The target is a DUF5615 domain-containing protein from Bacteroidota, and the binder is a nanobody, numbered sequentially along the chain shown.

Target sequence: MRFLVDECTGTSVADWLKNENHDVYSVFEQWRGASDDAILEKCHQENYILISSDKDFGEMVFRNQKVHSGIILLRCSPNNFAKRIEVLSKLLKNYSDKLENNFVVVSNENVRIVEVN

Starting nanobody, the first running best: QVQLQESGGGLVQAGGSLRLSCAASGRTSDLVMVGWFRQAPGKEREFVATISEILGFTYYTDSVKGRFTISRDNAKNTVYLQMNSLKPDDTAVYYCAATTKILRKREKPENWSYWGQGTQVTVSS

Structure prediction before any mutation:
């Protein structure tokens, strides 16, 4: 799968996804300082699923009705990298066919997958 | 499978306030957006405001920004529309609407899955 990991989510998530043989674009490593609008546009044009912990991407989709190719919003503890990987691993294992074009909110033990119309 | 019931409509003088309630019952855990539409006599039903059930983001049509506030009480499965500084042009039947999807064209009534029966709001000069 193709993932873009935003700057605030950090390189540990990006590295783990690369080790799992995904196509990964890391904003921290490759596009530091990119605006949220530019990130969403790149994800849509290049078919990346965005992985972010920044609620601002939720606002862009909900309030501004922005187009995307899928968003995974991480709402779990930011300082617990092992938990973030566990949550992502379960998400990819159990829901991989439901991630593209959908808005996904992942917290500790809960997954909410929402279609965008 | 979701039922919506509006209340709180009535007659009010210009400059006054009303609070509308939308109580949801049935399979409410699947709801993603709840919103309000209104229909004045001789006009099409128009979007007023919405709230995201997941993240709490709100959005308002331009004519009500700063005067209306949409909010939610999770414990009561109820969404409110606080309407302040009411004008005669706000006179309409107000409808609660809900959907299980995030909408790219939220202003279109046909994109919303569930509807209440409406409550009349009348603003006199």
């Amino acid at each position: 799968m193709r993932f873009l990991v935003d700057e605030c989510t950090g390189t540990s998530v990006a590295d783990w996804l690369k080790n799992e043989n995904h196509d990964v674009y890391s904003v921290f490593e490759q596009w530091r300082g990119a605006s949220d609008d530019a990130i969403l546009e790149k994800c849509h044009q290049e078919n990346y699923i965005l992985i972010s912990s920044d609620k601002d991407f939720g606002e862009m989709v909900f309030r501004n009705q922005k187009v995307h190719s899928g968003i995974i919003l991480l709402r779990c503890s930011p300082n617990n990298f092992a938990k973030r990987i566990e949550v992502l691993s379960k998400l990819l294992k159990n829901y991989s066919d439901k991630l593209e074009n959908n808005f996904v909110v992942v917290s500790n033990e809960n997954v909410r997958i929402v279609e965008v119309n | 499978q979701v039922q919506l019931q509006e209340s709180g409509g009535g007659l009010v003088q210009a400059g006054g306030s009303l609070r509308l309630s939308c109580a949801a019952s049935g399979r409410t855990s699947d709801l993603v957006m709840v919103g309000w539409f209104r229909q004045a006599p001789g006009k099409e039903r128009e979007f007023v405001a919405t709230i995201s059930e997941i993240l709490g983001f709100t959005y308002y049509t331009d004519s009500v920004k700063g005067r209306f506030t949409i909010s939610r009480d999770n414990a009561k499965n109820t969404v409110y529309l606080q309407m302040n500084s009411l004008k005669p042009d706000d006179t309409a039947v107000y409808y609660c609407a809900a959907t299980t999807k995030i909408l790219r064209k939220r202003e279109k009534p046909e994109n919303w899955s569930y509807w209440g029966q409406g409550t009349q709001v009348t603003v006199s000069s």

Every structure and outcome below is computed by a structural model, not measured, so treat each effect as likely but unverified.

I only have budget for variants that improve binding. Does Y59K qualify? Tyr59 sits in CDR2, where it makes only light contact with the target's Phe62 and Arg63.

Result: It doesn't; predicted binding goes down by a large margin. The model no longer finds a dependable docked arrangement, so there are no new contacts to read. A likely factor is charge: the mutation swaps an aromatic ring for a positive lysine close to the target's own positive Arg63.

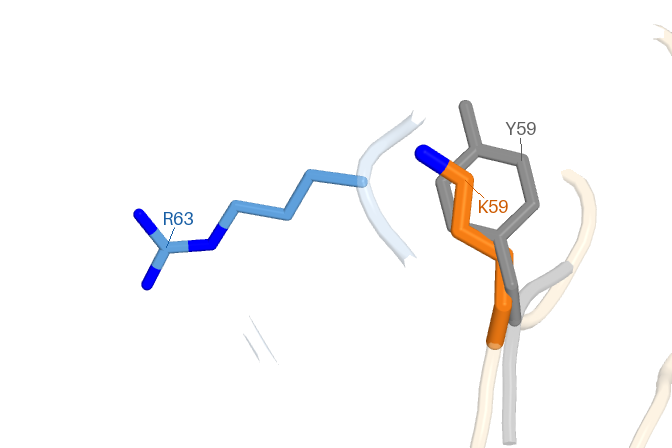
Close-up of Y59K, with the old side chain in gray, the new one in orange and the target's Arg63 in blue. Dashes in these pictures mark polar contacts in a single prediction; the text follows the consensus of the predictions, so the two can differ.

I need a binder at least as good as the running best. Does the R106M variant clear that bar? Arg106 is in CDR3. Its side chain hydrogen-bonds to the backbone of the target's Phe62 and Arg63, and its own backbone hydrogen-bonds to the target's Gln65, which it also packs against.

Result: No, it is predicted to fall far short, and the docked arrangement becomes unreliable. Methionine's side chain cannot replace arginine's hydrogen bonds, which may contribute, though that alone may not explain so large a drop.

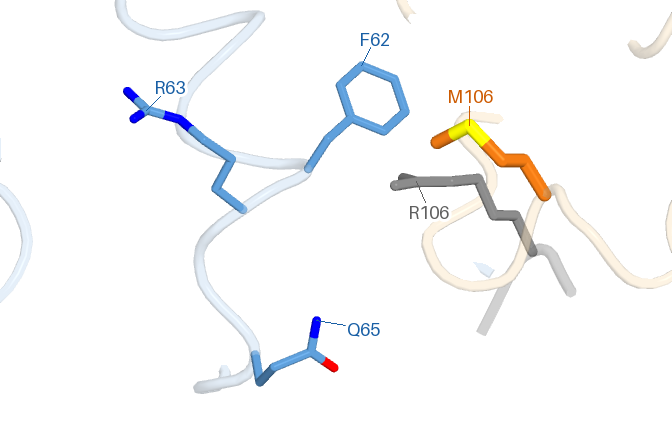
Close-up of R106M beside the target's Phe62, Arg63 and Gln65.

Is S29D + D30G likely to make the binder stickier toward the target? Both residues are in CDR1, near the target's Arg112. Ser29 brushes against it, while Asp30 hydrogen-bonds to it through its backbone.

Result: No, predicted stickiness is about the same, so the running best stays. Asp29 still only brushes Arg112, and Gly30 holds no steady contact. The Asp30 hydrogen bond seems dispensable here, perhaps because the new negative charge at 29 sits near a positive arginine and offsets its loss.

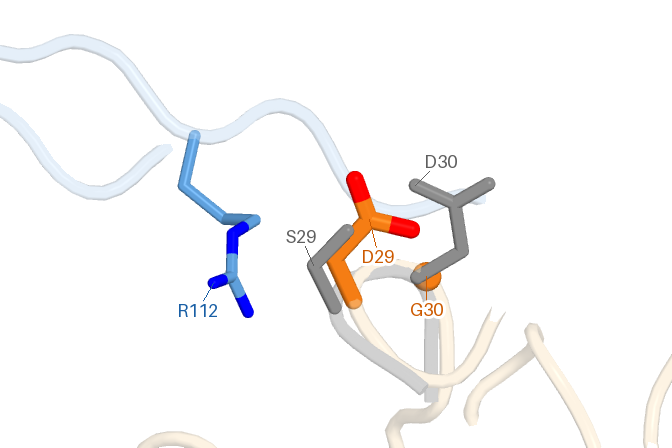
Close-up of S29D and D30G beside the target's Arg112.

Would you expect K101Y + I102Q + R106F to help this binder engage the target? All three are in CDR3. Lys101 forms a salt bridge with the target's Glu115 and packs on Glu115 and Asn117. Ile102 packs on the target's Val61, Phe103, Val114 and Val116, and its backbone pairs with the backbones of Glu115 and Asn117. Arg106 has the same hydrogen bonds to Phe62, Arg63 and Gln65 as before.

Result: No, it should hinder engagement severely, according to the model, which has no trustworthy pose to offer. The mutant gives up a charge pairing, places a polar glutamine among greasy target residues and removes an arginine. Any of these could hurt, and the trial cannot separate them.

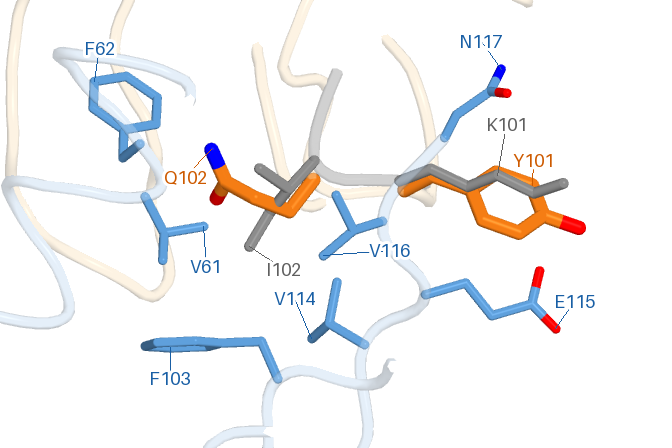
K101Y and I102Q, with the mutant laid onto the earlier design's pose, beside target residues including Phe103, Val114, Glu115 and Asn117.

Does the M33L + E53L variant bind the target less well than the running best? Met33, in CDR1, packs on the target's Phe62. Glu53, in CDR2, has no steady contact with the target.

Result: No, it is predicted to bind better, and it becomes the running best. Leu33 keeps the Phe62 contact and Leu53 still touches nothing steadily. Nearby, Val32 and Leu55 now pack on Phe62 and Phe57 on Lys55, while Thr50 and Phe57 let go of Phe62 and Lys105 loses a backbone hydrogen bond to Gln65. This mixed exchange does not clearly explain the gain, and neither mutation can be credited alone.

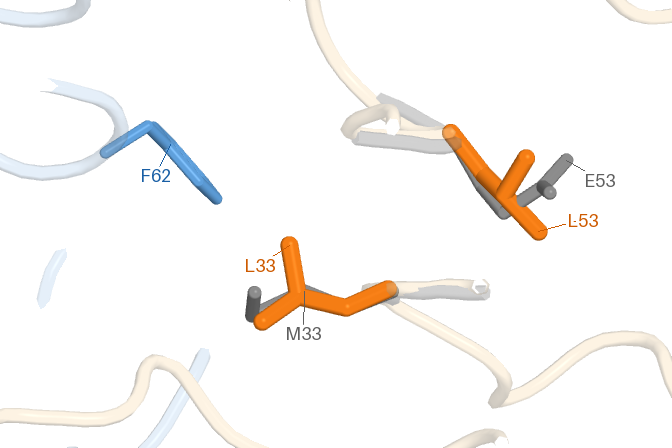
Close-up of M33L and E53L beside the target's Phe62.

Predict the direction in which L103M shifts affinity for the target. Leu103 lies in CDR3, where its backbone hydrogen-bonds to the target's Gln65 and its side chain packs on Asn117.

Result: Downward; affinity likely drops a great deal, with no docked pose the model can stand behind. Both side chains are nonpolar and similar in size, so the contacts do not explain the severity.

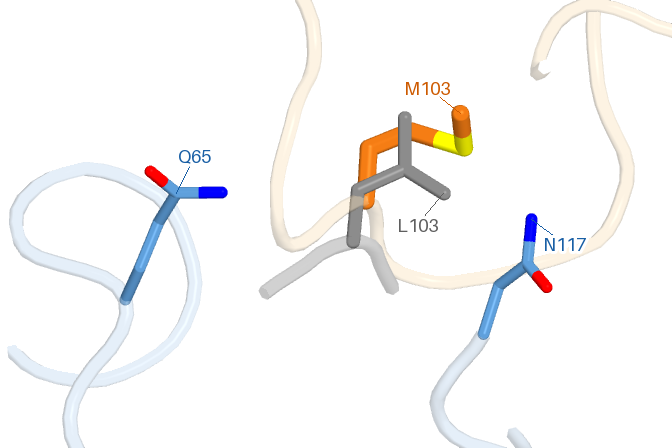
Close-up of L103M beside the target's Gln65 and Asn117.

I only have budget for variants that improve binding. Does L55F + K105L qualify? Leu55, in CDR2, packs on the target's Lys55, Gly58, Phe62, Leu73 and Phe103. Lys105, in CDR3, just grazes Gln65.

Result: It doesn't; predicted binding goes down steeply, and the pose is lost. Phenylalanine is also greasy but bulkier, so it may not fit the space Leu55 fills. Since Lys105 changes too, that remains a guess.

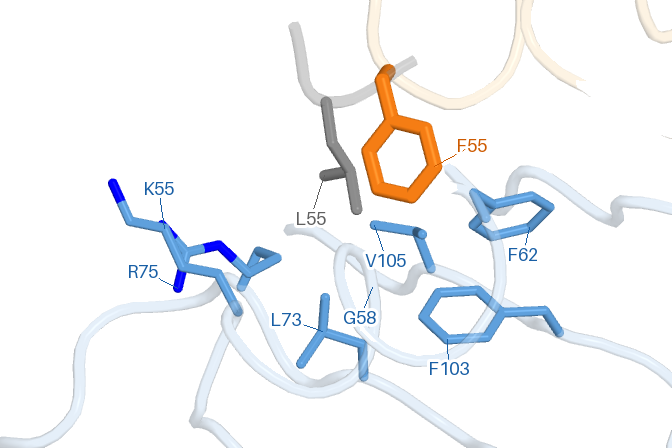
Close-up of L55F beside target residues including Lys55, Phe62, Leu73 and Phe103.

I need a binder at least as good as the running best. Does the R104W variant clear that bar? Arg104, in CDR3, packs on the target's Val67, Val116 and Asn117. Its backbone hydrogen-bonds to Gln65 and to the backbone of Asn117.

Result: No, it is predicted to fall far short, leaving the model without a convincing complex. Tryptophan is a large, uncharged ring system, and its bulk may be hard to accommodate where the flexible arginine lies.

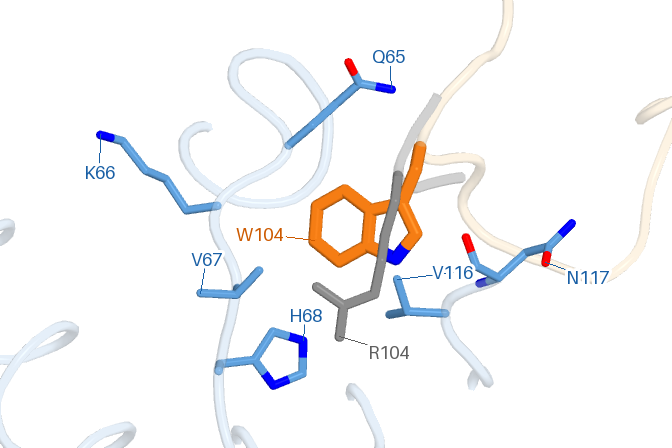
Close-up of R104W beside target residues including Gln65, Val67, Val116 and Asn117.

Is L55H + Y59G + R104Y likely to make the binder stickier toward the target? Leu55 packs on the same five target residues as before, Tyr59 now packs on Arg63, and Arg104 keeps the contacts just described.

Result: No, it is likely far less sticky, again with no reliable pose. The mutant trades a greasy side chain for a more polar one, deletes an aromatic side chain and replaces a charged residue with a ring. Each loss is plausible as a cause, but none is isolated.

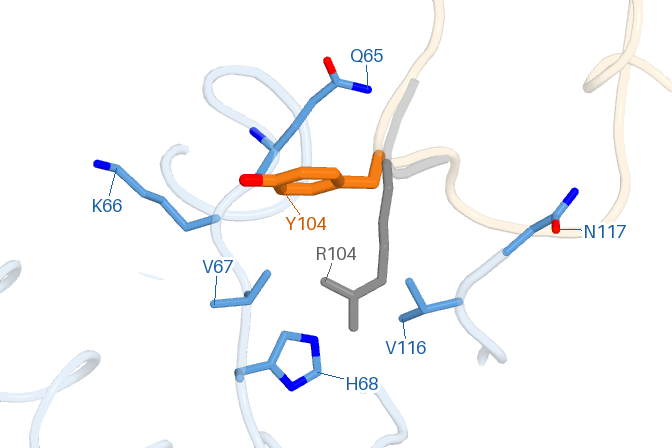
R104Y, with the mutant laid onto the earlier design's pose, beside target residues including Gln65, Val67, Val116 and Asn117.

Would you expect K105G to help this binder engage the target? Lys105, in CDR3, only grazes the target's Gln65.

Result: No, predicted engagement seems about the same, so the running best is kept. Gly105 grazes Gln65 too. Next door, Arg104 exchanges its backbone hydrogen bonds to Gln65 and the Asn117 backbone for a different one to Asn117. The lysine side chain apparently contributes little, in keeping with its slight contact.

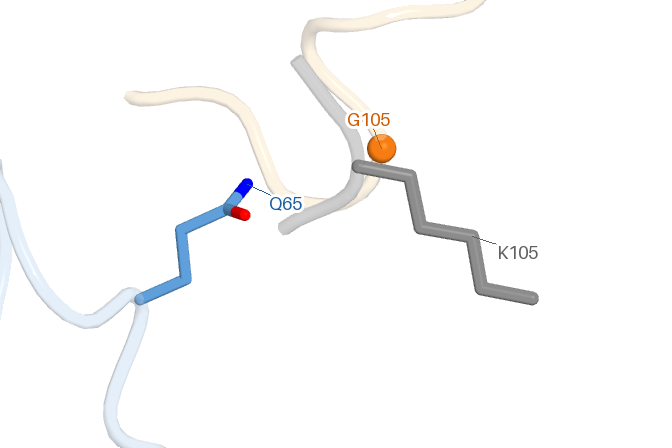
Close-up of K105G beside the target's Gln65.

Does the L55Y + K105R variant bind the target less well than the running best? Leu55 still packs on Lys55, Gly58, Phe62, Leu73 and Phe103 of the target, and Lys105 still grazes Gln65.

Result: Yes, far less well by prediction, and no pose holds up. Tyrosine is larger than leucine and carries a polar hydroxyl, which may suit this greasy contact poorly. The arginine at 105 is not tested separately, so some doubt remains.

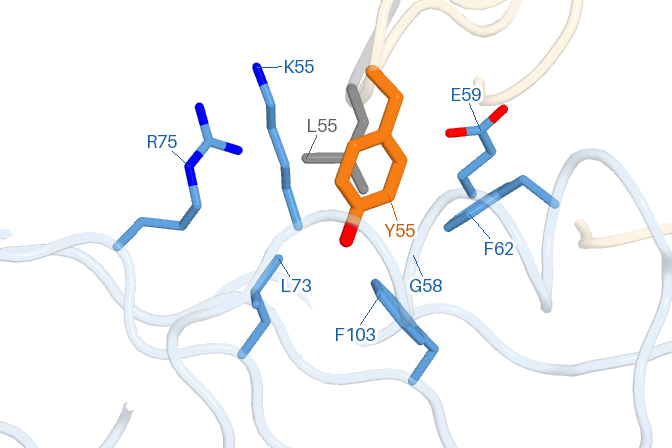
Close-up of L55Y beside target residues including Lys55, Phe62, Leu73 and Phe103.

Predict the direction in which R104N shifts affinity for the target. Arg104 packs on the target's Val67, Val116 and Asn117, with backbone hydrogen bonds to Gln65 and the Asn117 backbone.

Result: Downward; affinity likely drops, plainly but not drastically. Asn104 keeps both backbone hydrogen bonds but loses all the packing, while Arg106 gains a hydrogen bond to Gln65. The shorter side chain probably reaches too little of the target, so the arginine seems to add something beyond its backbone.

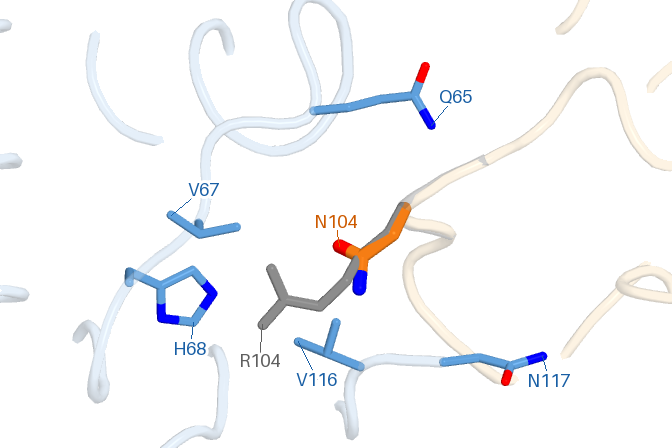
Close-up of R104N beside target residues including Gln65, Val67, Val116 and Asn117.

I only have budget for variants that improve binding. Does S52M qualify? Ser52, in CDR2, packs on the target's Phe62.

Result: It qualifies; predicted binding goes up, and this mutant is the new running best. Met52 packs on both Phe62 and Phe103. Thr50 and Phe57 regain Phe62, and Leu55 picks up Arg75 but releases Gly58 and Phe62, as Val32 also releases Phe62. The longer, nonpolar side chain likely suits two neighboring aromatic residues better than small, polar serine.

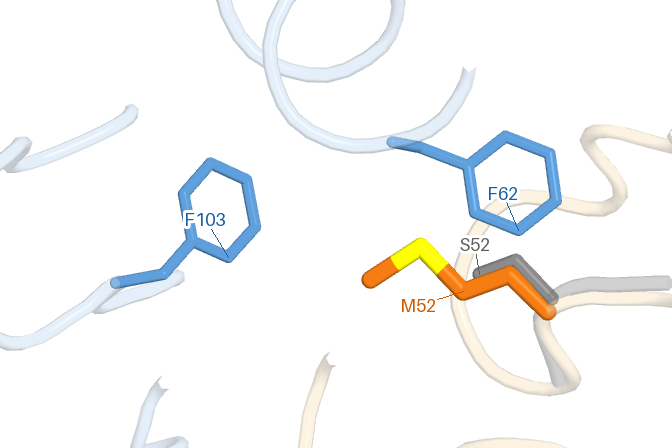
Close-up of S52M beside the target's Phe62 and Phe103.

I need a binder at least as good as the running best. Does the V32L + I54D + L55T variant clear that bar? Val32, in CDR1, packs on the target's Val114. In CDR2, Ile54 packs on Arg112, and Leu55 on Leu73, Arg75 and Phe103.

Result: No, it is predicted to fall far short, though this time a pose can be read. Leu32 packs on Arg112 and Val114, and Asp54 forms a salt bridge with Arg112, but Thr55 merely skims Lys55, Arg75 and Val105. Thr58 loses its backbone hydrogen bond to Arg63, and Lys101 its packing on Glu115 and Asn117. The new salt bridge evidently does not make up for these losses, one of which may be the greasy contact at 55.

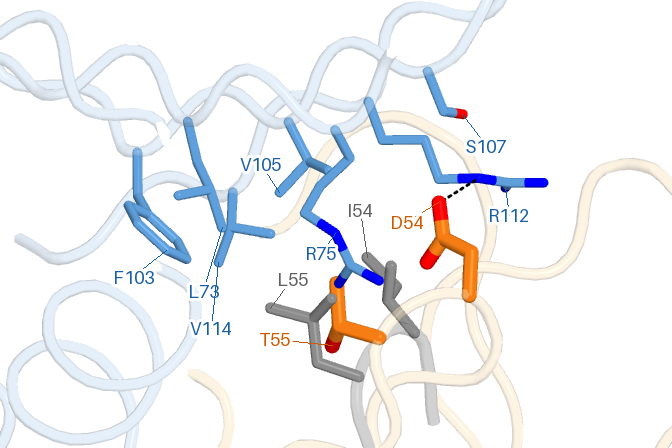
Close-up of I54D and L55T beside target residues including Leu73, Phe103, Arg112 and Val114.

Is I102L + R106L likely to make the binder stickier toward the target? Ile102 packs on the target's Val61, Phe103, Val114 and Val116 and pairs by backbone with Glu115 and Asn117. Arg106's side chain hydrogen-bonds to the backbone of Phe62 and Arg63.

Result: No, stickiness is predicted to stay about the same, so neither mutation is carried forward. Leu102 keeps everything but Val61, as expected of a similar greasy side chain. Leu106 only skims Phe62 and Gln65, so losing the arginine's hydrogen bonds is not always ruinous, at least in this pairing.

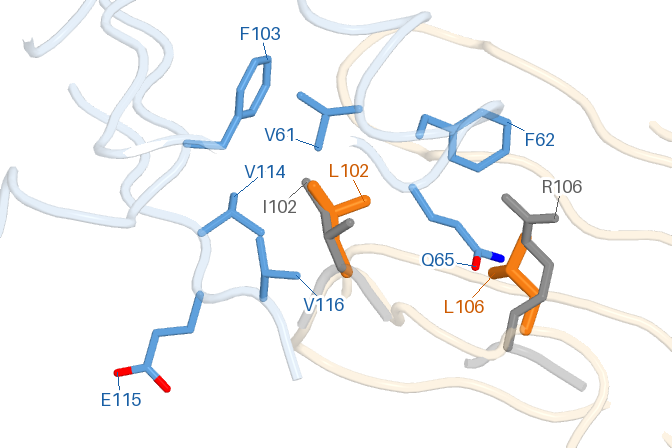
Close-up of I102L and R106L beside target residues including Val61, Phe62, Gln65 and Phe103.

Would you expect G56D + F57W + I102L to help this binder engage the target? Gly56, in CDR2, has no steady contact. Its neighbor Phe57 packs on the target's Lys55, Gly58, Glu59 and Phe62. Ile102 has the contacts just described.

Result: Yes, it should help greatly, the model predicts, and it becomes the running best. Trp57 keeps all of Phe57's contacts and adds Leu73 and Phe103. Leu102 trades Val61 for Phe62, and Asp56 still touches nothing steadily. Lys105, Arg106 and Glu107 gain hydrogen bonds to Gln65, while Ser29, Thr50 and Leu55 each lose a contact. Tryptophan's larger aromatic surface is a likely contributor, but the three mutations are not separated.

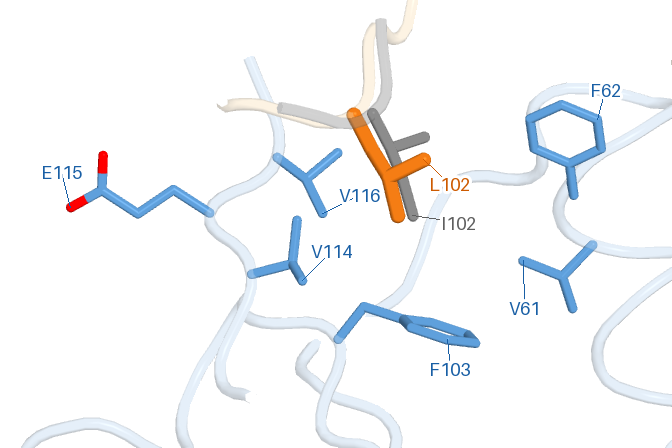
Close-up of I102L beside target residues including Phe62, Phe103, Val114 and Val116.

This last mutant is the overall best, predicted to be far better than the starting nanobody. It carries M33L + S52M + E53L + G56D + F57W + I102L.

Overall best sequence: QVQLQESGGGLVQAGGSLRLSCAASGRTSDLVLVGWFRQAPGKEREFVATIMLILDWTYYTDSVKGRFTISRDNAKNTVYLQMNSLKPDDTAVYYCAATTKLLRKREKPENWSYWGQGTQVTVSS

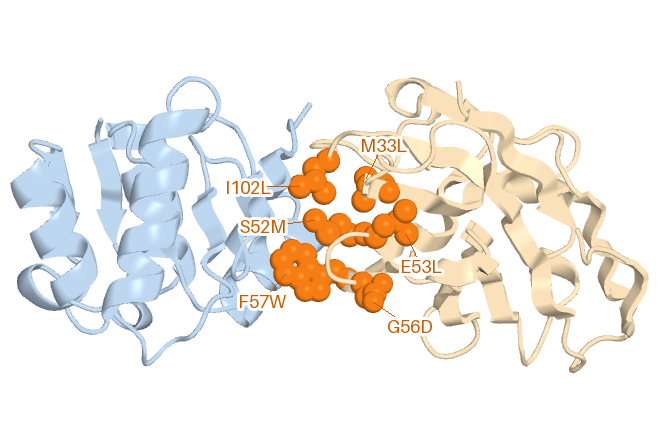
The whole final complex, with the target in pale blue, the binder in pale orange and the side chains that differ from the start as orange spheres.

What does this target want from a binder? The predictions favor greasy side chains against its Phe62, Phe103, Val114 and Val116: leucine at 33, methionine at 52, and isoleucine or leucine at 102, whose backbone also pairs with Glu115 and Asn117. A broad aromatic at 57 is favored, with tryptophan the likely improvement. Leucine is the safest choice at 55, since Phe, His, Tyr and Thr all appear in mutants that fare far worse, though never alone. Keep Tyr59 near Arg63, Leu103, and Arg104, where even asparagine costs something. Lys101 suits the negative Glu115, though its value is not isolated. Arg106 is best kept: methionine there is predicted to be very damaging, yet leucine is tolerated alongside I102L. Position 105 can lose its side chain at little predicted cost. Avoid adding positive charge at 59 or bulky rings at 104, and do not count on a new salt bridge to Arg112 to rescue lost packing.